Designing a minibinder against dihydroneopterin aldolase

The target is dihydroneopterin aldolase from Eikenella, an enzyme of folate biosynthesis.

Its sequence is: MDTVFLHGLKAQTLIGVFDWERRQPQTVLLDIDIRADLGAAEKSDNVADTISYAEAAELVTAALAGQQFFLLEALAGYVAQLLLKHFPSCESVRIKAVKPGILPGVASVGVVMERGRVEAT

We start from this 77-residue helical minibinder: GITFDEYAEILLNADGVTYEEMERADKLLLRAVRRAYREGDEKEIDRLVRKFVKVHQKNGFPFDFEIWKEAVLEEVQ

Structure prediction before any mutation:
């Protein structure tokens, strides 16, 4: 199982519960790991046989620009489901979402969530 | 109580700002902007909003002055 990754992706979205947080979209930093079998792309050297990180970045940033969230958990979950739906070859995704700003005594705050495909019911 | 200018100066000199402190500053900002708006003092509105954006940018929030001003004016109109 291999990984296509985007680390340090900047995306604009409304995020947070406080009134000041809702007045303007904020930049969140995303680390995205997309787990898939890349063996076919390795053999073919064909972009059609891989997961395009450029396409993933564009998809995520475009989608988040039209969204709003109160919690980073909801944001990360939304991004995970978006990627799983868009890339059928994606087995799972790991999303690290980092909120902007500097808190006293804390270098960063965020969530890390991992989501895979659920079995059909 | 404390004015927006007084509280913003405290935050500008702080080593990091909590989300609750930013909320208090936002409420004080709105009060000050409402007064300036009623008096027609556009220069005072700009000064207040720029100071608040400076507090945010110092604390790692890349807010844009024009977008923030528009949002604040929409609130107080």
């Amino acid at each position: 199982m291999d990984t296509v990754f985007l680390h340090g992706l900047k995306a604009q979205t409304l995020i947070g519960v406080f009134d000041w947080e809702r007045r303007q979209p904020q930049t969140v930093l995303l680390d995205i790991d997309i787990r898939a079998d890349l063996g076919a792309a390795e053999k073919s050297d064909n972009v059609a046989d891989t997961i395009s990180y450029a396409e993933a970045a564009e998809l995520v940033t475009a989608a988040l620009a039209g969204q709003q969230f109160f919690l980073l958990e909801a944001l990360a979950g939304y991004v995970a489901q978006l990627l799983l739906k868009h890339f059928p070859s994606c087995e799972s995704v790991r999303i690290k979402a980092v909120k902007p700003g500097i808190l006293p005594g804390v270098a960063s705050v965020g969530v890390v969530m991992e989501r895979g495909r659920v079995e059909a019911t | 109580g404390i004015t927006f200018d007084e509280y913003a100066e405290i935050l500008l000199n702080a080593d990091g700002v909590t989300y609750e402190e930013m909320e208090r500053a936002d409420k004080l900002l709105l009060r000050a902007v409402r007064r300036a708006y009623r008096e027609g003092d556009e220069k005072e509105i700009d000064r207040l909003v720029r100071k608040f954006v400076k507090v945010h940018q110092k604390n790692g929030f890349p807010f844009d002055f024009e977008i923030w001003k528009e949002a604040v004016l929409e609130e107080v109109q």

The site spans two stretches of the target. One runs from Phe18 through a short helical turn, Asp19, Trp20 and Glu21, to a loop carrying Arg23, Gln24 and Pro25, then enters a strand at Gln26. The other is a loop from Pro100 to Pro104. Every structure and binding outcome here is predicted, and none is measured. At each step, a script makes substitutions in the incumbent, the best binder so far.

Is binding gained or reduced with Y19S, M22I, H56L and W68Y together? Gained, by a large predicted margin. In the binder's second helix, Ser19 keeps the contact with target Phe18 and the backbone hydrogen bond to Trp20, but gives up the tyrosine's reach to Glu21, Lys99, Pro100 and Leu103. Binder Ile22 and, in the third helix, Leu56 lie against target Trp20 as their predecessors do. In the fourth helix, Tyr68 trades tryptophan's broader packing for a hydrogen bond to target Arg23, which it still touches. Aliphatic side chains may suit the target's indole ring, but no single substitution can take the credit. All four carry forward.

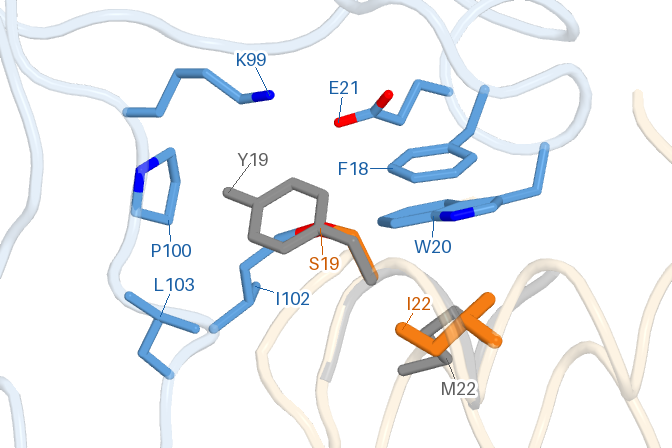
Y19S and M22I near target Phe18, Trp20 and Leu103, with old side chains gray, new ones orange and target residues blue. These views use one predicted model apiece and draw its polar contacts as dashes; the text counts only contacts that most of the models share.

After V17R, F52M, L56Y and Y68R, how well does this binder bind? Probably far less well, and no reliable bound arrangement emerges. In the incumbent, loop residue Val17 grazes target Ile102 and Pro104, while Phe52 grazes target Trp20 and Leu56 rests against it. Replacing binder Tyr68 with arginine could set a positive charge against target Arg23, though the other changes may matter as much.

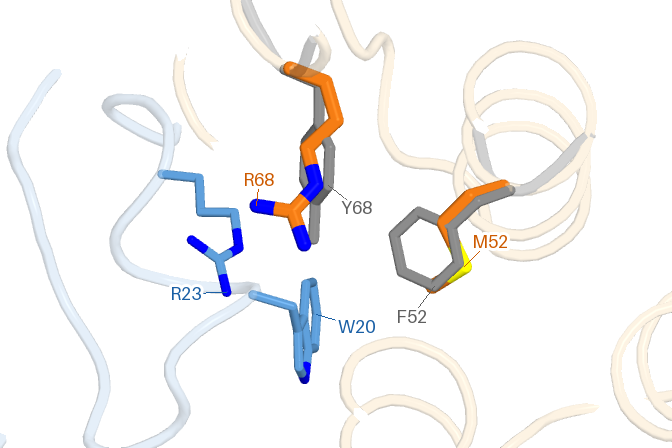
Y68R and F52M with target Trp20 and Arg23, the variant overlaid on the earlier design's pose.

Does the variant with E20L, L30Y, L56I and D64L enhance binding to the target? No, it is predicted to reduce binding sharply. In the incumbent, Glu20 meets target Phe18, Leu30 brushes target Arg23 and Leu56 contacts target Trp20. Binder Asp64, in the loop before the fourth helix, hydrogen-bonds through its backbone to target Gln24. Leucine might change that loop's shape, but the variant cannot be placed with confidence, so the cause stays open.

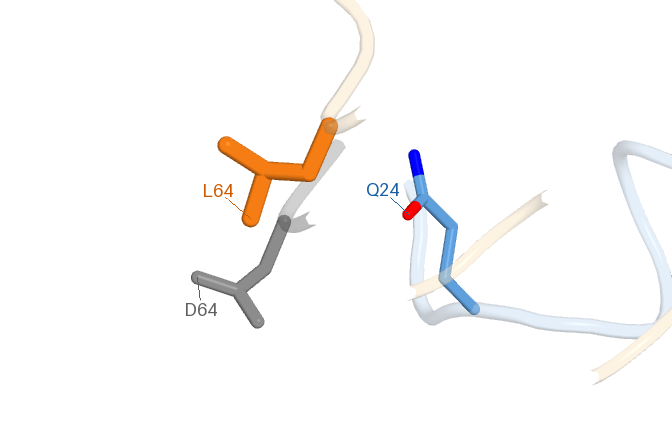
D64L beside target Gln24.

Is binding gained or reduced with I67S alone? Reduced, in the prediction. Ile67, in the binder's fourth helix, packs against target Gln24, whereas serine hardly reaches it. Glutamine has a polar tip but a hydrocarbon stem, and a sizeable nonpolar neighbor probably covers it better. We keep isoleucine.

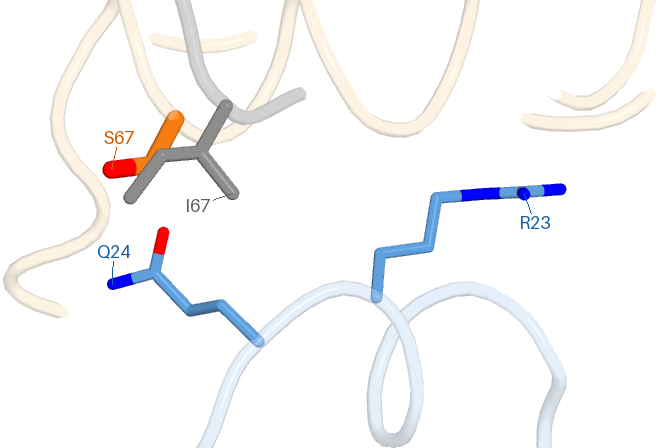
I67S with target Arg23 and Gln24.

How well does the binder bind after E75D? Probably about as well as before. Glu75, in the binder's fourth helix, forms a salt bridge with target Arg23 while lying near the negative charge of target Asp19. The shorter aspartate keeps the bridge and avoids that like charge, with no evident benefit. Either acid seems to serve, and the incumbent retains Glu75.

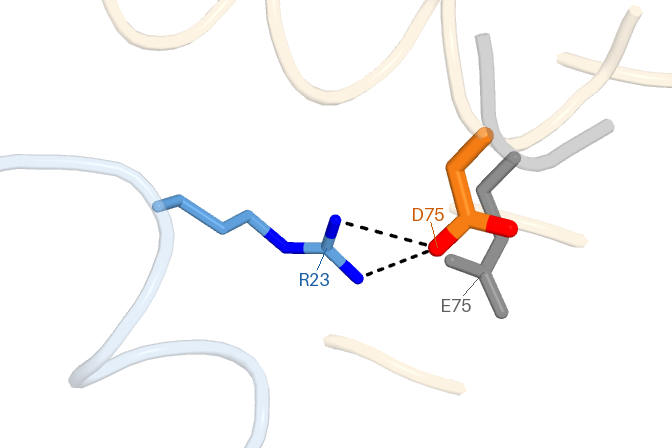
E75D beside target Arg23.

Does combining Y7F, V17A, D64E and A71G enhance binding? No, modelled binding falls steeply, with no dependable complex to inspect. In the incumbent, Tyr7 of the first helix makes no lasting target contact and Val17 only a marginal one. Binder Asp64 bonds to target Gln24, and Ala71 sits against target Arg23. Glycine would remove alanine's methyl group and might loosen the fourth helix, but this step does not isolate that effect.

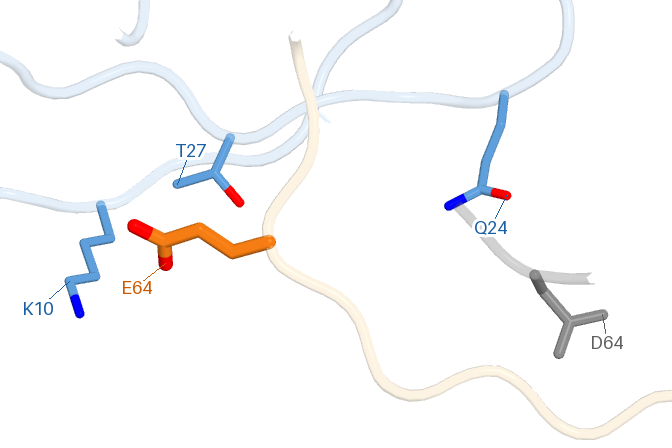
D64E with target Lys10, Gln24 and Thr27, the variant superimposed on the earlier design's pose.

Do we gain or lose binding with D26E, F52D, L56H and F63Y? We lose a great deal, by prediction, and the variant's position on the target is uncertain. All four original binder residues touch target Trp20, Phe52 only lightly, and Asp26 also forms a salt bridge with target Arg23. Making the indole's surroundings more polar, and even adding a charge there, plausibly spoils a hydrophobic pocket.

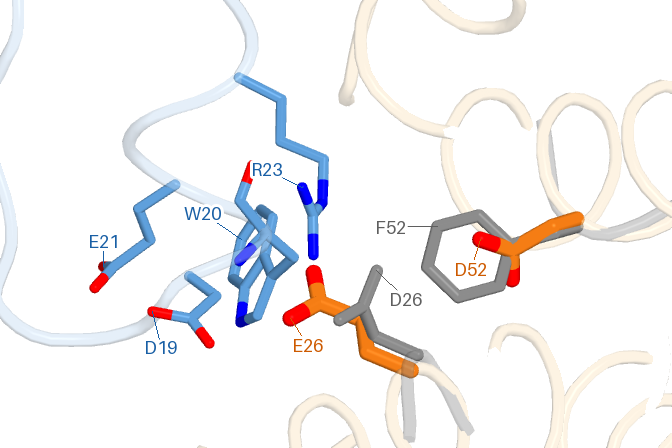
D26E and F52D laid onto the earlier design's pose, with target Asp19, Trp20, Glu21 and Arg23.

After E23D, how well does this binder bind? Probably better than before. Glu23, in the binder's second helix, packs against target Phe18, Asp19 and Trp20 and hydrogen-bonds to the backbone of the latter two, but it also brings its charge close to Asp19. Aspartate, one methylene shorter, keeps only the Phe18 contact.

Elsewhere, binder Asp26 is no longer close to target Asp19. Binder Phe52 now packs against target Trp20, Tyr68 hydrogen-bonds to that tryptophan's backbone, and Val72 meets target Arg23. Less repulsion and a closer fit seem to outweigh the lost hydrogen bonds. E23D joins the incumbent.

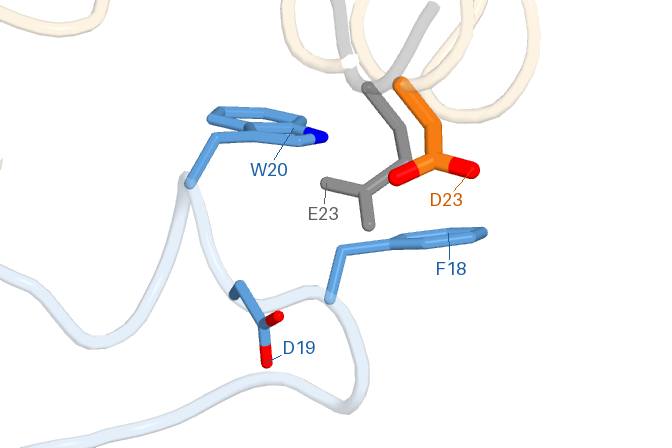
E23D with target Phe18, Asp19 and Trp20.

Does the L30D variant enhance binding? No, it greatly reduces predicted binding. Leu30, in the binder's second helix, only skims target Arg23, so you might expect an acid to add a salt bridge. Instead, aspartate finds no stable partner on the target. Binder Tyr68 loses its bond to the target Trp20 backbone, and Val72 loses contact with target Arg23. Perhaps leucine helps hold the binder's helices in place, a job for which aspartate is poorly suited.

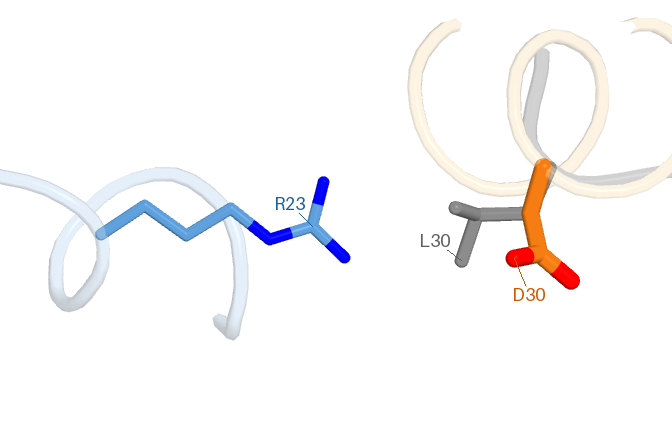
L30D near target Arg23.

Is binding gained or reduced with G16S? Reduced, the prediction says. Glycine and serine at this binder loop position both just brush target Pro104, so the local contact does not explain it. The contacts that binder Phe52, Tyr68 and Val72 gain with E23D disappear, however. Glycine may permit a backbone shape that helps the whole binder settle.

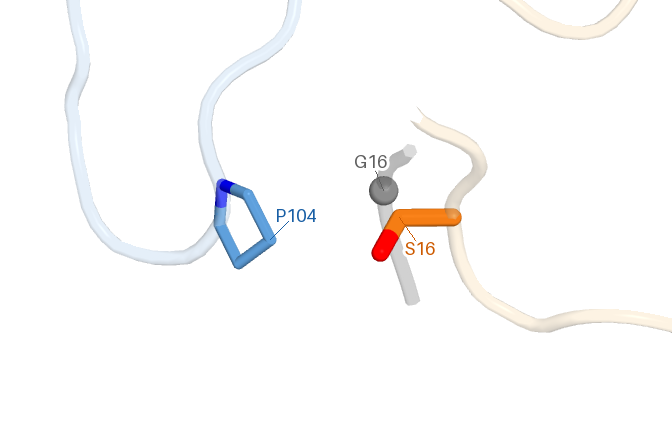
G16S near target Pro104.

With D15L, G16L, T18I and I22W in place, how well does the binder bind? Probably far less well than the incumbent. The first three positions lie in a binder loop that skirts target Pro104. Leu16 now packs against that proline, Ile18 still only grazes it, and Leu15 has no consistent contact. Binder Trp22 touches target Trp20 as isoleucine does, but Phe52's packing and Tyr68's bond to that residue are lost, as is binder Phe61's contact with target Pro100. Binder Asp23 and Asp26 approach target Asp19, which gains a salt bridge to binder Lys27. The bulkier side chains may shift the fit, though we cannot say which is responsible.

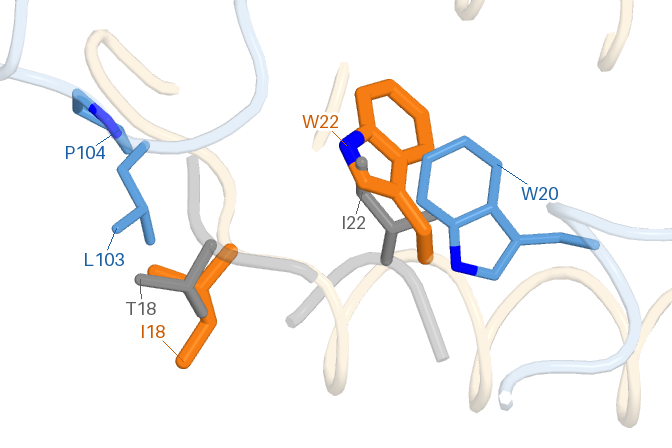
I22W and T18I with target Trp20, Leu103 and Pro104.

Do D15K, D26M, L56F and D64E together enhance binding? No, computed binding is much poorer, and no trustworthy placement results. In the incumbent, Asp15 is peripheral, Asp64 bonds to target Gln24, and Asp26 and Leu56 both contact target Trp20. Methionine cannot reproduce Asp26's salt bridge to target Arg23, and phenylalanine may crowd the indole. Either could contribute.

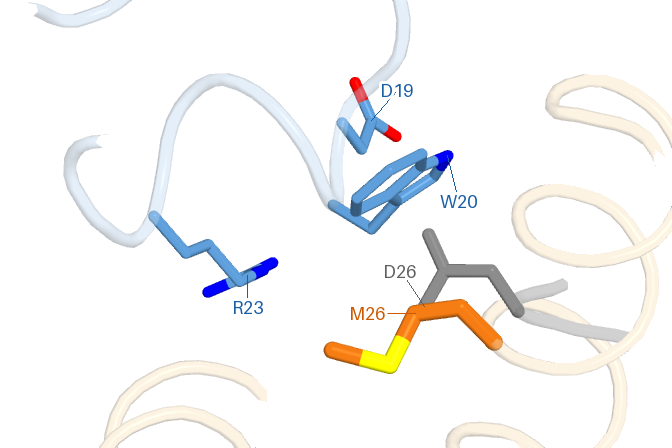
D26M with target Asp19, Trp20 and Arg23.

Is binding gained or reduced with F63S? Greatly reduced, as modelled. From its binder loop, Phe63 spans target Trp20, Gln24 and Gln26, while serine manages only a faint touch on Gln24. Binder Phe52 also loses its packing against target Trp20, and Tyr68 loses its hydrogen bonds to the target. Binder Asp23 and Asp26 draw near target Asp19, and a salt bridge from binder Lys27 to that acid does not compensate. The aromatic ring appears to brace the interface well beyond its own contacts.

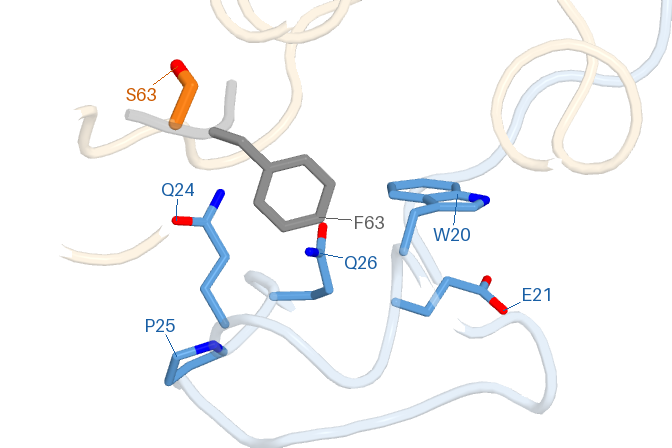
F63S with target Trp20, Gln24 and Gln26.

After V72Y, how well does this binder bind? Probably much less well than before. Valine and tyrosine both reach target Arg23 from the fourth helix, but with the larger ring present, binder Tyr68 loses its hydrogen bond to that arginine. Target Asp19 again lies close to binder Asp26 and pairs with Lys27. The likely lesson is that space around the arginine is limited.

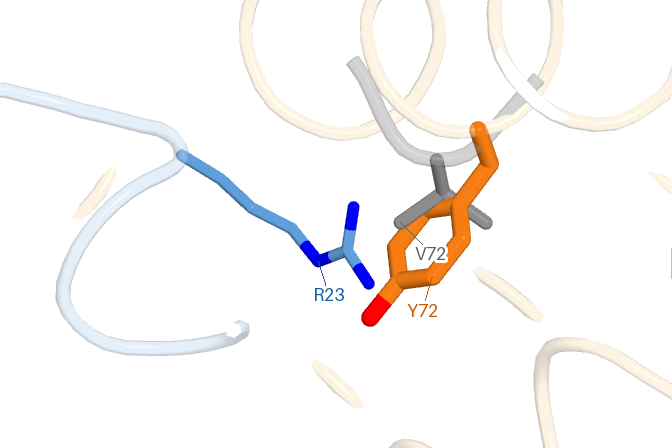
V72Y beside target Arg23.

Does the variant carrying I22M, D23S, D26V and L56I enhance binding? No, it is expected to bind far more weakly, and its bound geometry is unresolved. In the incumbent, Asp23 contacts target Phe18, and the other three residues lie against target Trp20. Valine cannot supply Asp26's salt bridge to target Arg23, but we cannot separate that loss from the reshaping of the pocket.

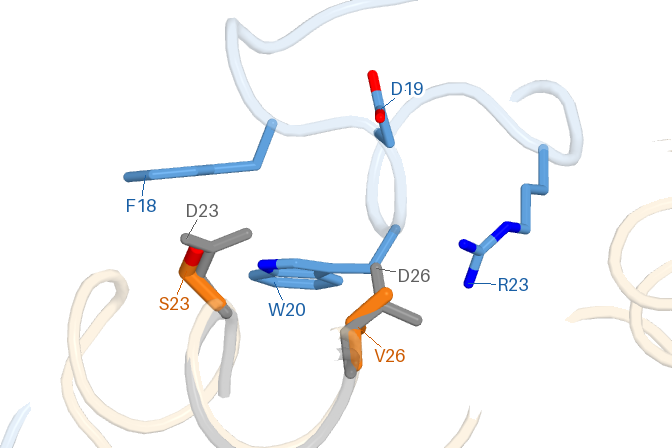
D26V and D23S overlaid on the earlier design's pose, with target Phe18, Asp19, Trp20 and Arg23.

Is binding gained or reduced with I67N? Reduced, by a wide predicted margin. Asparagine could in principle hydrogen-bond to target Gln24, yet it scarcely touches the residue that isoleucine packs against. Binder Phe52, Tyr68 and Val72 lose the contacts gained with E23D, and Asp26 returns toward target Asp19. Together with I67S, this suggests that the position needs nonpolar bulk.

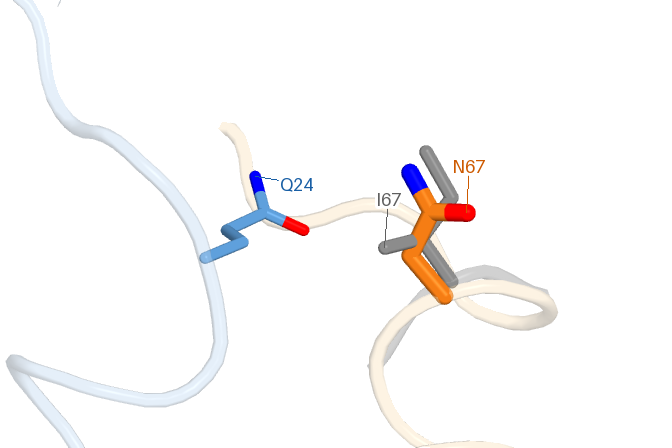
I67N beside target Gln24.

The best design overall carries Y19S, M22I, E23D, H56L and W68Y. It is predicted to bind far better than the starting design, and its interface is modelled with confidence.

Its sequence is: GITFDEYAEILLNADGVTSEEIDRADKLLLRAVRRAYREGDEKEIDRLVRKFVKVLQKNGFPFDFEIYKEAVLEEVQ

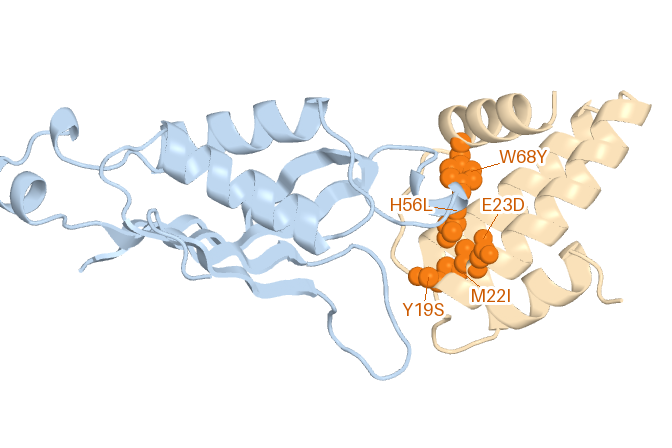
The whole final complex, with the target pale blue, the binder pale orange and side chains that differ from the start as orange spheres.

So what does this target want from a binder? The predictions favor a largely hydrophobic pocket for target Trp20, lined by aliphatic Ile22 and Leu56 and aromatic Phe52, Phe61 and Phe63. Of these, Phe63 has the most direct support. Around target Arg23, they favor binder Asp26, either acid at position 75, a hydrogen-bonding Tyr68, and compact Ala71 and Val72. Target Gln24 is best served by nonpolar Ile67 alongside Phe63. Backbone hydrogen bonds from binder Asn59 to target Ile102 and from binder Asp64 to target Gln24 complete the fit, while binder Ser19, Glu20 and the short Asp23 cover target Phe18.

The predictions disfavor the longer acid at binder position 23, small polar residues at 63 or 67, tyrosine's bulk at 72, aspartate at 30 and replacement of Gly16. Those last two positions hardly touch the target, so before changing a residue that looks idle, ask what it may be holding in place.